# An antibody Fv against a TetR/AcrR family regulator

The binder covered a patch of helices and adjoining loops, part hydrophobic and part polar, on a TetR/AcrR family transcriptional regulator from the Terrabacteria group. All structures and binding effects here were computed, and experiments might show something different.

Target: MVQTRRKCHIMGNKERNSYVRNAITDALLEMLKTRDLSAITIGEITEKAQVSRNSFYRNFASKEDIIRQRILTYLNEWRNRMKSEKSADQKHIYFILFDIAEQHKDFFLLLRDTNLLYLLQDEFFKNFGPTDEDNEIAAYSKAFFTYSTYGFLETWIRRGMSRTAKEMKKMLDQGASDKDL

Starting design: VH: EVQLQESGPSLVKPSQTLSLTCSVTGDFIGFLFWSWIRKFPGNKLEYMGYIPLYLPNHYHPSLKSRISITRDTSKNQHYLQLSSVTTEDTATYYCANGNFEYWGEGTLVTVSA VL: DIVLTQSPATLSVTPGDSVSLSCRASQSVGRRLHWYQQKSHESPRLLIKYASKLESGIPSRFSGSGSGTDFTLSINSVETEDFGMYFCQQDKTNDTTFGGGTKLEIK

Predicted complex (target, then binder):
């Protein structure tokens, strides 16, 4: 009978992959502080992260995919908080987005400084934009929502995110009031 | 979780205007557009119209002269008005999001002299 | 308006039976045909969108097929909780319409 006084935690495949994904992501984000993505090779990323090339491709389709996955994490947080935060104010969803972005300000400014905001745009529209499956009214409604929201988000990022999330929401309240109807 | 609740009078006289409120709580991605649907006695469902965010309303042509849908985004409510009602407007009225993924509980409105 | 005709109007079955419900459109709606369930004293519930795409949380015994004008909702091994009304709906045009419904009832 093996003694079990000490808890033995053996990493499962999902935990091991999460560790590998975090190591790869941290390595790339650190390298981006001084280098353009186009100049960084997968080999350099895997060497810095101390993982194999096979481990890289098991987790990511490309080096851009590292950034896309981090963006997707934040967009999923937005979606989850929209579901859990009850509010009578329809505009609260904008505050949640700006709040999440503010909490990760260094990441978004890094994307601006390295010309990678197009990845943010791509993921934003993939997740919330109109699709060919939408009926006509849904398509235009989603387009209006996603383009206006993303426009505010990107403009804020490009201007250095100097306003707080609360101030950004306040700006939208004044600009998107009942007179828009 | 998204919750929708209709409210308003259960009895309306012919020729009057039927006015209903839909109150929404929860997940707001579905707030891009809102619909009103009614179910007649005999289980016939009729789409009435919708109000999208920042776009013109769309109304079923058969109701176009009598229907108005409006909203108050600060209260997360939208409103149905149907004018010049007749006994043929007796139905259960539902609010829903525009993809009909989320429905209110429905409210029966009887139009009777 | 695009008219959706559902048949049969009523379908009486024993739990465990497999059934098919029909919806025919007066003109092509492509795959823009959706199916809803409404049980007694409940609101309609989306089951299937785009003719065949099962909604999250809907049991796998439900399936949909068809395109154009002829559509089918299938229930493999009906359970007692499945009795109620079933409606098809099209949104090919902005003038969305619903079918007349099929009542699924216990035999």
């Amino acid at each position: 009978m093996v003694q079990t006084r000490r808890k033995c935690h053996i990493m499962g495949n999902k935990e091991r992959n999460s560790y590998v994904r975090n190591a790869i992501t941290d390595a790339l984000l650190e390298m981006l502080k001084t280098r353009d993505l186009s100049a960084i090779t997968i080999g350099e990323i895997t060497e810095k992260a101390q993982v194999s090339r096979n481990s890289f491709y098991r987790n990511f389709a490309s080096k851009e995919d590292i950034i896309r996955q981090r963006i997707l994490t934040y967009l999923n947080e937005w979606r989850n908080r929209m579901k859990s935060e009850k509010s009578a104010d329809q505009k609260h969803i904008y505050f949640i987005l700006f709040d999440i972005a503010e909490q990760h300000k260094d990441f978004f400014l890094l994307l601006r400084d390295t010309n990678l905001l197009y990845l943010l745009q791509d993921e934003f529209f993939k997740n919330f934009g109109p699709t060919d499956e939408d009926n006509e009214i849904a398509a235009y409604s989603k387009a209006f929502f996603t383009y206006s929201t993303y426009g505010f988000l990107e403009t804020w990022i490009r201007r250095g995110m100097s306003r707080t999330a609360k101030e950004m929401k306040k700006m939208l309240d004044q600009g998107a009031s009942d007179k828009d109807l | 979780e998204v919750q929708l609740q209709e409210s308003g009078p259960s009895l309306v006289k012919p020729s009057q205007t039927l006015s209903l409120t839909c109150s929404v709580t929860g997940d707001f991605i579905g707030f891009l557009f809102w619909s009103w649907i009614r179910k007649f006695p005999g289980n016939k469902l009729e789409y009435m119209g919708y109000i999208p965010l920042y776009l013109p309303n769309h109304y079923h042509p058969s109701l176009k002269s009598r229907i108005s849908i409006t909203r108050d985004t600060s209260k997360n409510q939208h409103y149905l008005q149907l004018s010049s009602v007749t006994t043929e407007d007796t139905a259960t009225y539902y609010c829903a999001n525009g993809n009909f993924e989320y429905w209110g509980e429905g409210t029966l409105v009887t139009v009777s002299a | 308006d695009i008219v959706l005709t559902q048949s049969p109007a009523t379908l009486s079955v024993t739990p465990g039976d497999s059934v098919s419900l029909s919806c025919r459109a007066s003109q092509s709606v492509g795959r823009r045909l959706h199916w809803y369930q409404q049980k007694s004293h409940e609101s309609p519930r989306l089951l299937i969108k785009y003719a065949s795409k099962l909604e999250s949380g809907i049991p796998s015994r439900f399936s949909g097929s068809g395109s154009g004008t002829d559509f089918t909702l299938s229930i493999n091994s009906v359970e007692t909780e499945d009795f109620g009304m079933y409606f098809c709906q099209q949104d090919k045009t902005n003038d969305t319409t619903f079918g007349g419904g099929t009542k699924l009832e216990i035999k």

Numbering is sequential along each chain, not by an antibody scheme. Binder residues are marked VH or VL, and the others belong to the target. Each trial was compared with the baseline, the best design up to that point.

## Trial 1: VH Asp27 to Leu and VL Arg32 to Lys

VH Asp27 in CDR-H1 lay against Lys83, while VL Arg32 in CDR-L1 hydrogen-bonded to the Glu133 backbone and touched Asn135. The pair was predicted to weaken binding greatly and was dropped. The complex could not be modelled reliably, so the cause remained unclear.

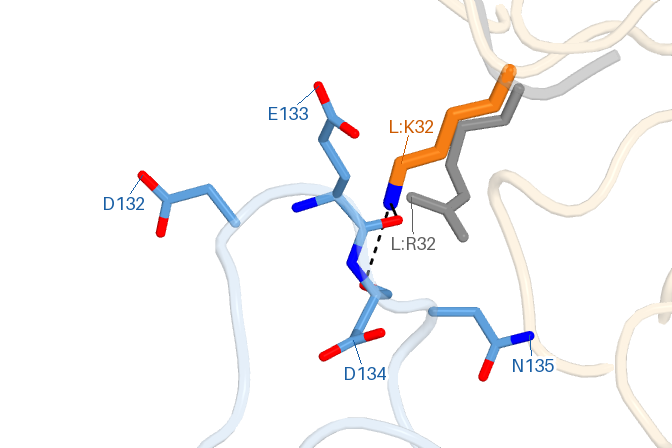
VL Arg32 to Lys near Asp132 through Asn135, with the old side chain gray, the new one orange and target residues blue. Throughout, dashed lines are the polar contacts of just the one model drawn; a bond that most other predictions lack is treated as absent in the text.

## Trial 2: VH Ile29 to Leu and VH Phe33 to Val

In CDR-H1, VH Ile29 had no consistent contact, and VH Phe33 rested on Ala138 and Ser141. The variant was predicted to bind more tightly and became the baseline. VH Leu29 reached Phe128 and Phe145, and VH Val33 met Ile137. In CDR-H3, the VH Gly98 backbone gained a hydrogen bond to Asn135, and VH Asn99 one to Asp134. Together the substitutions may have let the loops seat more closely.

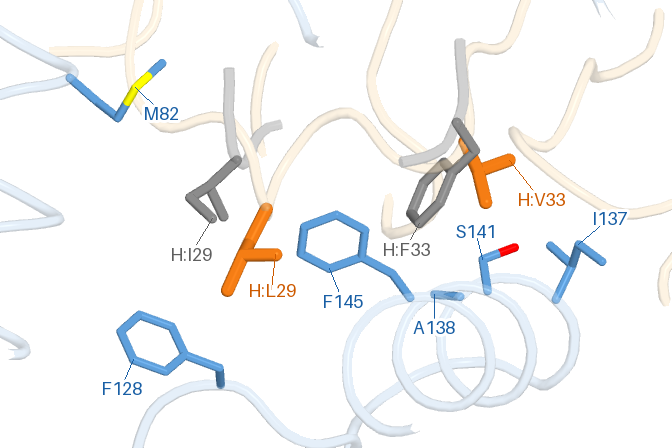
VH Ile29 to Leu and VH Phe33 to Val, with Phe128, Ile137, Ala138, Ser141 and Phe145.

## Trial 3: VH Leu53 to Tyr

VH Leu53 in CDR-H2 touched Gln90. Tyrosine left predicted binding about the same and was not kept. It hydrogen-bonded to Gln90 and reached Ser141 and Phe145, but framework contacts with Gln90 and Ala88 disappeared, perhaps cancelling the gain.

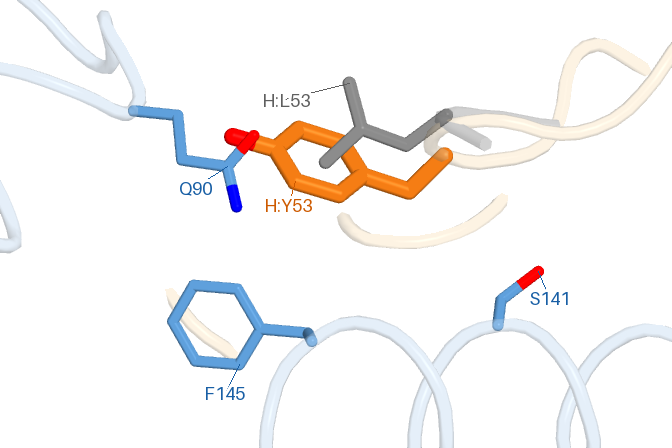
VH Leu53 to Tyr, with Gln90, Ser141 and Phe145.

## Trial 4: VH Pro52 to Ile

VH Pro52 in CDR-H2 sat against Ile137. This variant came out far behind in the prediction, and proline stayed. No trustworthy arrangement of the complex emerged. A bulkier, branched side chain may not have fitted there.

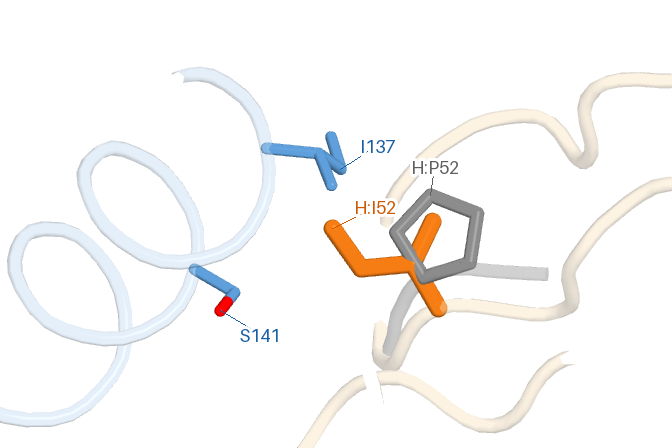
VH Pro52 to Ile, with Ile137 and Ser141.

## Trial 5: VH Tyr54 to Ser and VL Asp91 to Phe

VH Tyr54 in CDR-H2 hydrogen-bonded to Tyr94 and lay against Phe144 and Phe145. VL Asp91 in CDR-L3 touched Asn135. The substitutions were predicted to weaken binding and were discarded. VH Ser54 kept Phe144 and bonded to the Leu181 backbone, but lost Tyr94 and Phe145. VL Phe91 still touched Asn135. Lost aromatic packing or a greasy ring beside a polar residue could each have been costly.

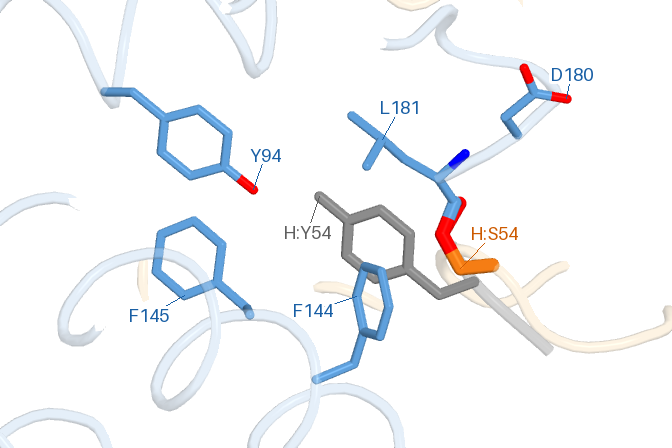
VH Tyr54 to Ser, with Tyr94, Phe144, Phe145, Asp180 and Leu181.

## Trial 6: VH Leu29 to His

VH Leu29 nestled against Phe128 and Phe145. With histidine the design was predicted to bind more weakly, so leucine remained. The binder shifted, bringing VH His29 to Met82, Glu85 and Ile93, and VH Asn99 lost hydrogen bonds to Asp134 and Asn135. The polar imidazole probably suited the phenylalanine patch poorly.

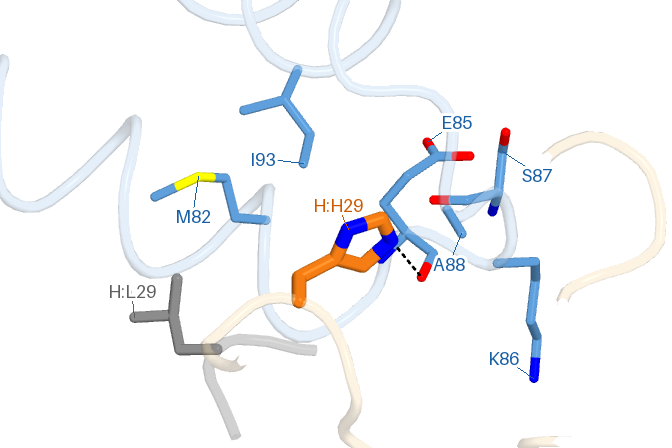
VH Leu29 to His near Met82, Glu85 and Ile93, with the old binder overlaid on the new pose.

## Trial 7: VH Tyr54 to Thr and VH Asn99 to Ala

VH Tyr54 engaged Tyr94, Phe144 and Phe145, while VH Asn99 hydrogen-bonded to Asp134 and Asn135. The pair came out behind in the prediction and was set aside. VH Thr54 retained only Phe144, and VH Ala99, with no amide to offer, made no lasting contact. The VH Gly98 bond to Asn135 went too. Both aromatic and polar losses plausibly contributed.

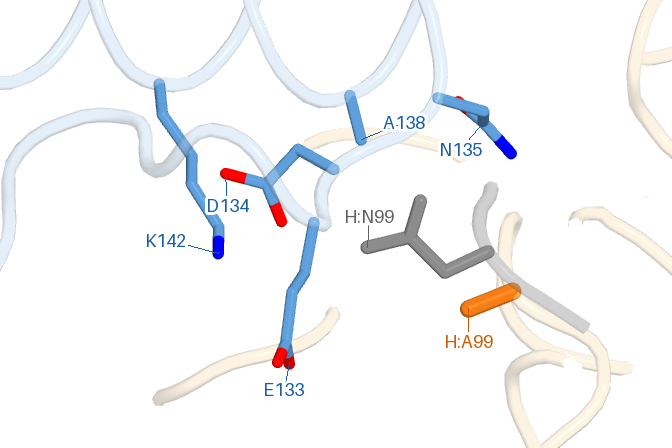
VH Asn99 to Ala, with Glu133, Asp134, Asn135, Ala138 and Lys142.

## Trial 8: VH Trp34 to Ile

VH Trp34 in CDR-H1 only grazed Gln90. Isoleucine was predicted to strengthen binding and entered the baseline. It had no regular contact with the target, and VH Asn76 lost a hydrogen bond to the Ala88 backbone, so the contacts did not explain the gain. The smaller residue may have let CDR-H1 settle differently.

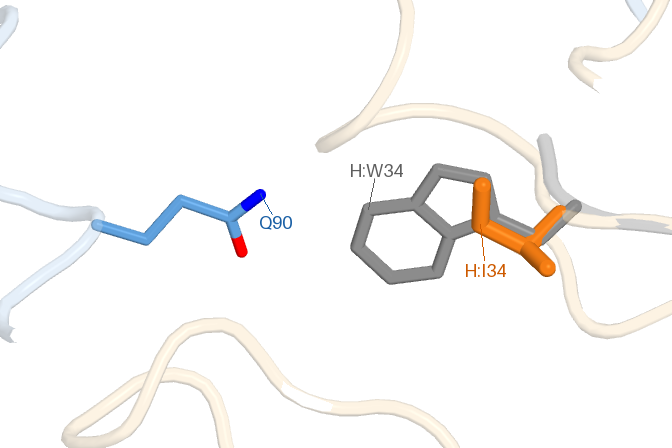
VH Trp34 to Ile, with Gln90.

## Trial 9: VH Phe31 to Asp and VH Leu53 to Met

VH Phe31 in CDR-H1 leaned on Gln90, while VH Leu53 now had no persistent contact. Predicted binding weakened, and neither substitution was kept. VH Asp31 merely brushed Ser141 and Lys142, and VH Met53 stayed clear of the target. A carboxylate beside the hydrophobic CDR-H1 contacts may have been unfavorable, though it was not tested alone.

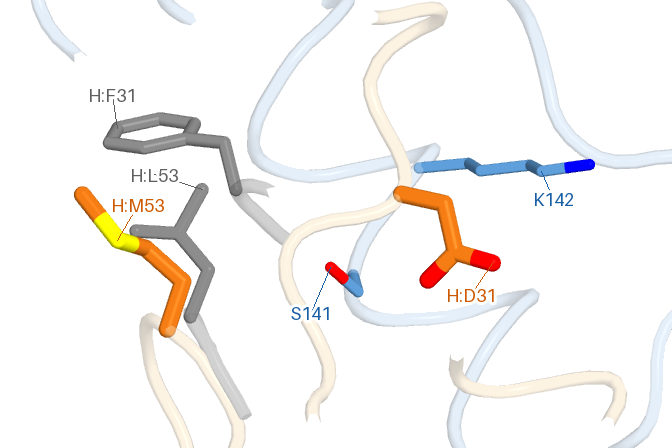
VH Phe31 to Asp and VH Leu53 to Met near Ser141 and Lys142, with the old binder overlaid on the new pose.

## Trial 10: VH Phe28 to Ala and VH Leu29 to Met

In this baseline VH Phe28 of CDR-H1 covered Met82, Phe128 and Phe145, and VH Leu29 just reached Lys142. The variant was predicted to bind more weakly and was dropped. VH Ala28 only skimmed Met82 and Ile93. VH Met29 moved onto Met82 and Phe145, but apparently could not replace the missing ring.

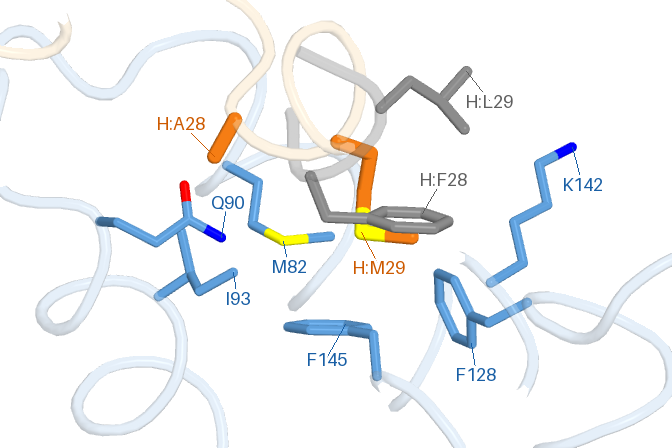
VH Phe28 to Ala and VH Leu29 to Met, with Met82, Ile93, Phe128 and Phe145.

## Trial 11: VH Phe28 to Ala and VL Asp91 to His

VH Phe28 lay on the same hydrophobic patch, and VL Asp91 hydrogen-bonded to Asn135. This combination fell far behind in the prediction and was discarded. VH Ala28 touched only Ile93. VL His91 kept the Asn135 bond, but VL Arg32 lost its hold on Glu133 and Asn135. Losing the ring and disturbing the polar loop contacts may have compounded each other.

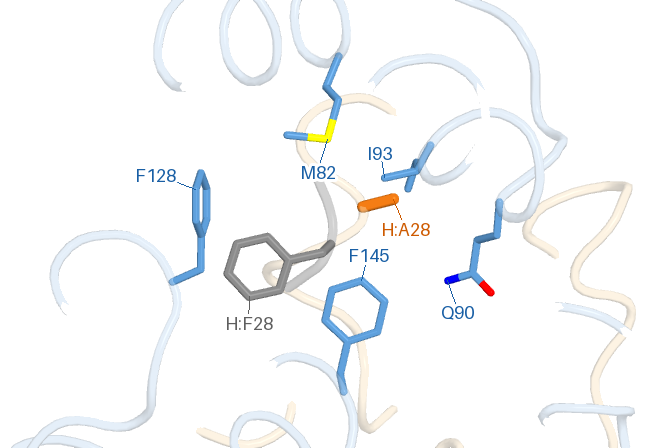
VH Phe28 to Ala, with Met82, Gln90, Ile93, Phe128 and Phe145.

## Trial 12: VH Tyr50 to Met and VL Lys49 to Asp

VH Tyr50 in CDR-H2 rested on Ile137, and the framework residue VL Lys49 lay just within reach of Glu133. The pair was predicted to weaken binding, leaving the baseline unchanged. Both replacements kept those contacts, so the cause was not evident. An aspartate near Glu133 may have been repelled, or methionine may have covered Ile137 less well.

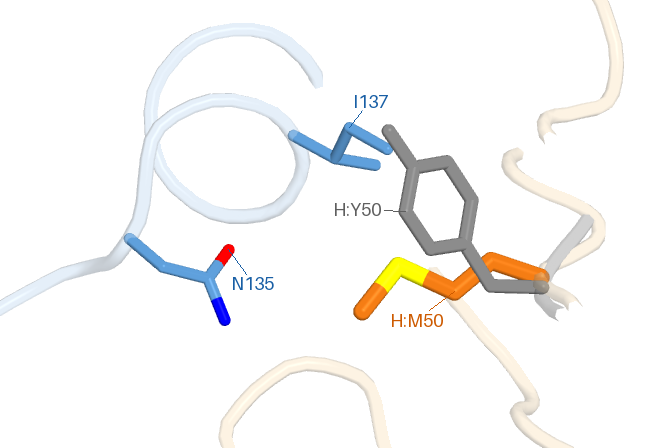
VH Tyr50 to Met, with Asn135 and Ile137.

## Trial 13: VH Phe31 to Leu and VH Leu53 to Gln

VH Phe31 contacted Gln90, and VH Leu53 had no steady partner. The variant came out about level in the prediction and was not adopted. Both new residues only brushed Ala88. VH Phe28 traded Met82 for Ala88 and Gln90, VH Asp27 gained a salt bridge with Arg79, and VL Asp91 lost its Asn135 bond. These changes may have balanced out, and a ring at VH position 31 seemed dispensable.

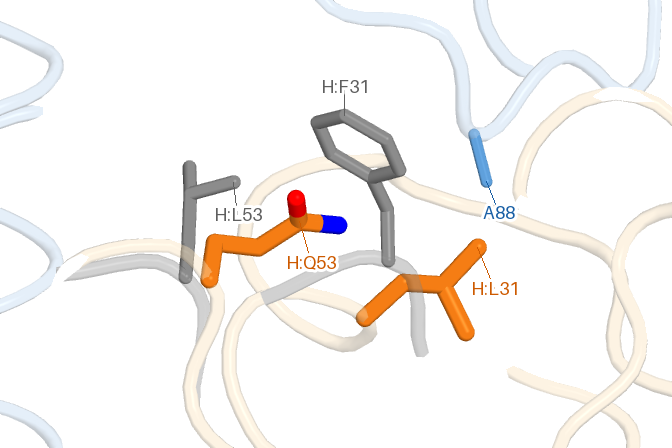
VH Phe31 to Leu and VH Leu53 to Gln near Ala88, with the old binder overlaid on the new pose.

## Trial 14: VH Pro52 to Ala and VH Leu55 to Phe

Both CDR-H2 residues touched Ile137. The variant came out ahead in the prediction and became the baseline. VH Ala52 kept that contact, while VH Phe55 spread across Ile137, Tyr140, Ser141 and Phe144. The broad ring probably suited this aromatic helix face, and removing proline may have helped the loop accommodate it.

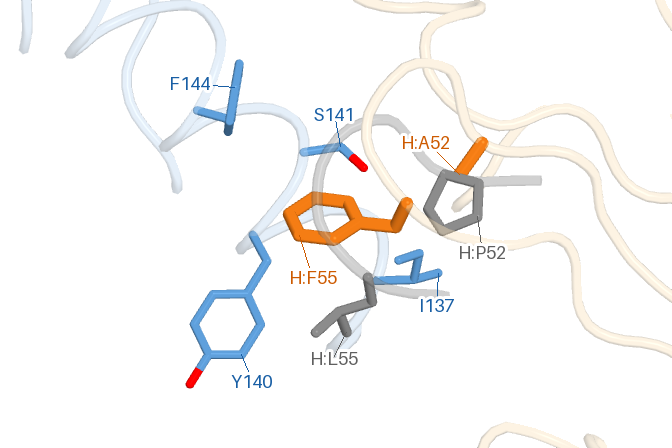
VH Pro52 to Ala and VH Leu55 to Phe, with Ile137, Tyr140, Ser141 and Phe144.

## Trial 15: VH Ala52 to Gln and VL Asp91 to Arg

VH Ala52 sat on Ile137, and VL Asp91 hydrogen-bonded to Asn135. The design was predicted to bind much more weakly and was dropped. VH Gln52 bonded to Ser141, but VH Phe55 lost Ile137 and Ser141, suggesting crowding. VL Arg91 kept the Asn135 bond, although its reversed charge could also have hurt.

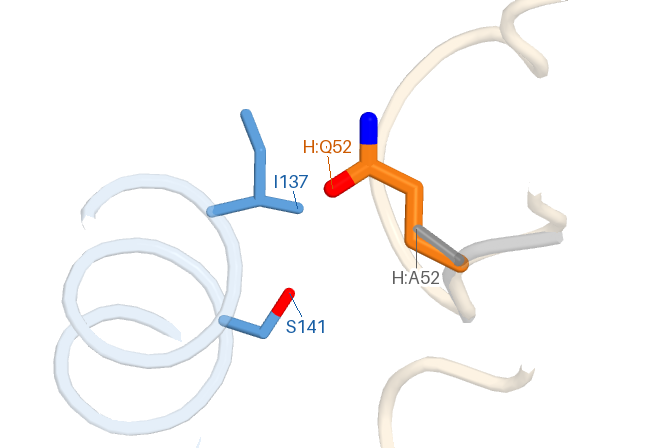
VH Ala52 to Gln, with Ile137 and Ser141.

## Trial 16: VH Phe55 to Leu and VL Thr96 to Gln

VH Phe55 spanned Ile137, Tyr140, Ser141 and Phe144, whereas VL Thr96 in CDR-L3 had no regular contact. The substitutions were predicted to weaken binding sharply, and the baseline stood. VH Leu55 reached only Ile137 and Tyr140, and VL Gln96 grazed Asn135. Reduced coverage of the helix was a likely cause, though the glutamine may have contributed.

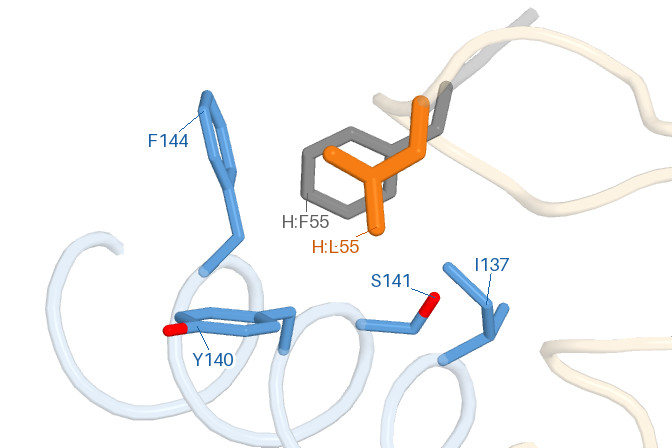
VH Phe55 to Leu, with Ile137, Tyr140, Ser141 and Phe144.

## The resulting design

The best design came from trial 14 and carried five VH substitutions: Ile29 to Leu, Phe33 to Val, Trp34 to Ile, Pro52 to Ala and Leu55 to Phe. It was predicted to bind far more tightly than the starting design, with a confidently modelled interface.

Final design: VH: EVQLQESGPSLVKPSQTLSLTCSVTGDFLGFLVISWIRKFPGNKLEYMGYIALYFPNHYHPSLKSRISITRDTSKNQHYLQLSSVTTEDTATYYCANGNFEYWGEGTLVTVSA VL: DIVLTQSPATLSVTPGDSVSLSCRASQSVGRRLHWYQQKSHESPRLLIKYASKLESGIPSRFSGSGSGTDFTLSINSVETEDFGMYFCQQDKTNDTTFGGGTKLEIK

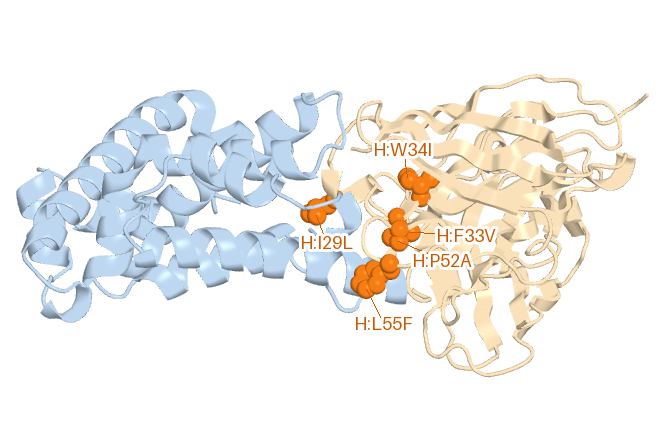
The final complex, with the target pale blue, the binder pale orange and side chains that differ from the start as orange spheres.

## What this target wants from a binder

The predictions favored broad hydrophobic coverage of the helices: VH Phe28 on Ile93 and Phe145, VH Leu29 on Phe128 and Phe145, and aromatic rings at VH positions 54 and 55 around Phe144. VH Leu32 and VH Tyr50 added packing. Compact residues were favored at VH positions 33 and 52 beside Ile137, as was isoleucine over tryptophan at VH position 34.

On the loop from Glu133 to Asn135, the favored design used polar partners: hydrogen bonds from VH Asn99, VL Arg32 and VL Asp91, and salt bridges from VL Lys49 and VL Lys53 to Glu133.

The clearest things to avoid were histidine at VH position 29 and bulk at VH position 52. Shrinking the rings at VH positions 28, 54 or 55, or replacing those polar partners that were tested, also went with weaker predicted binding, but always in paired substitutions, so their individual costs remained uncertain.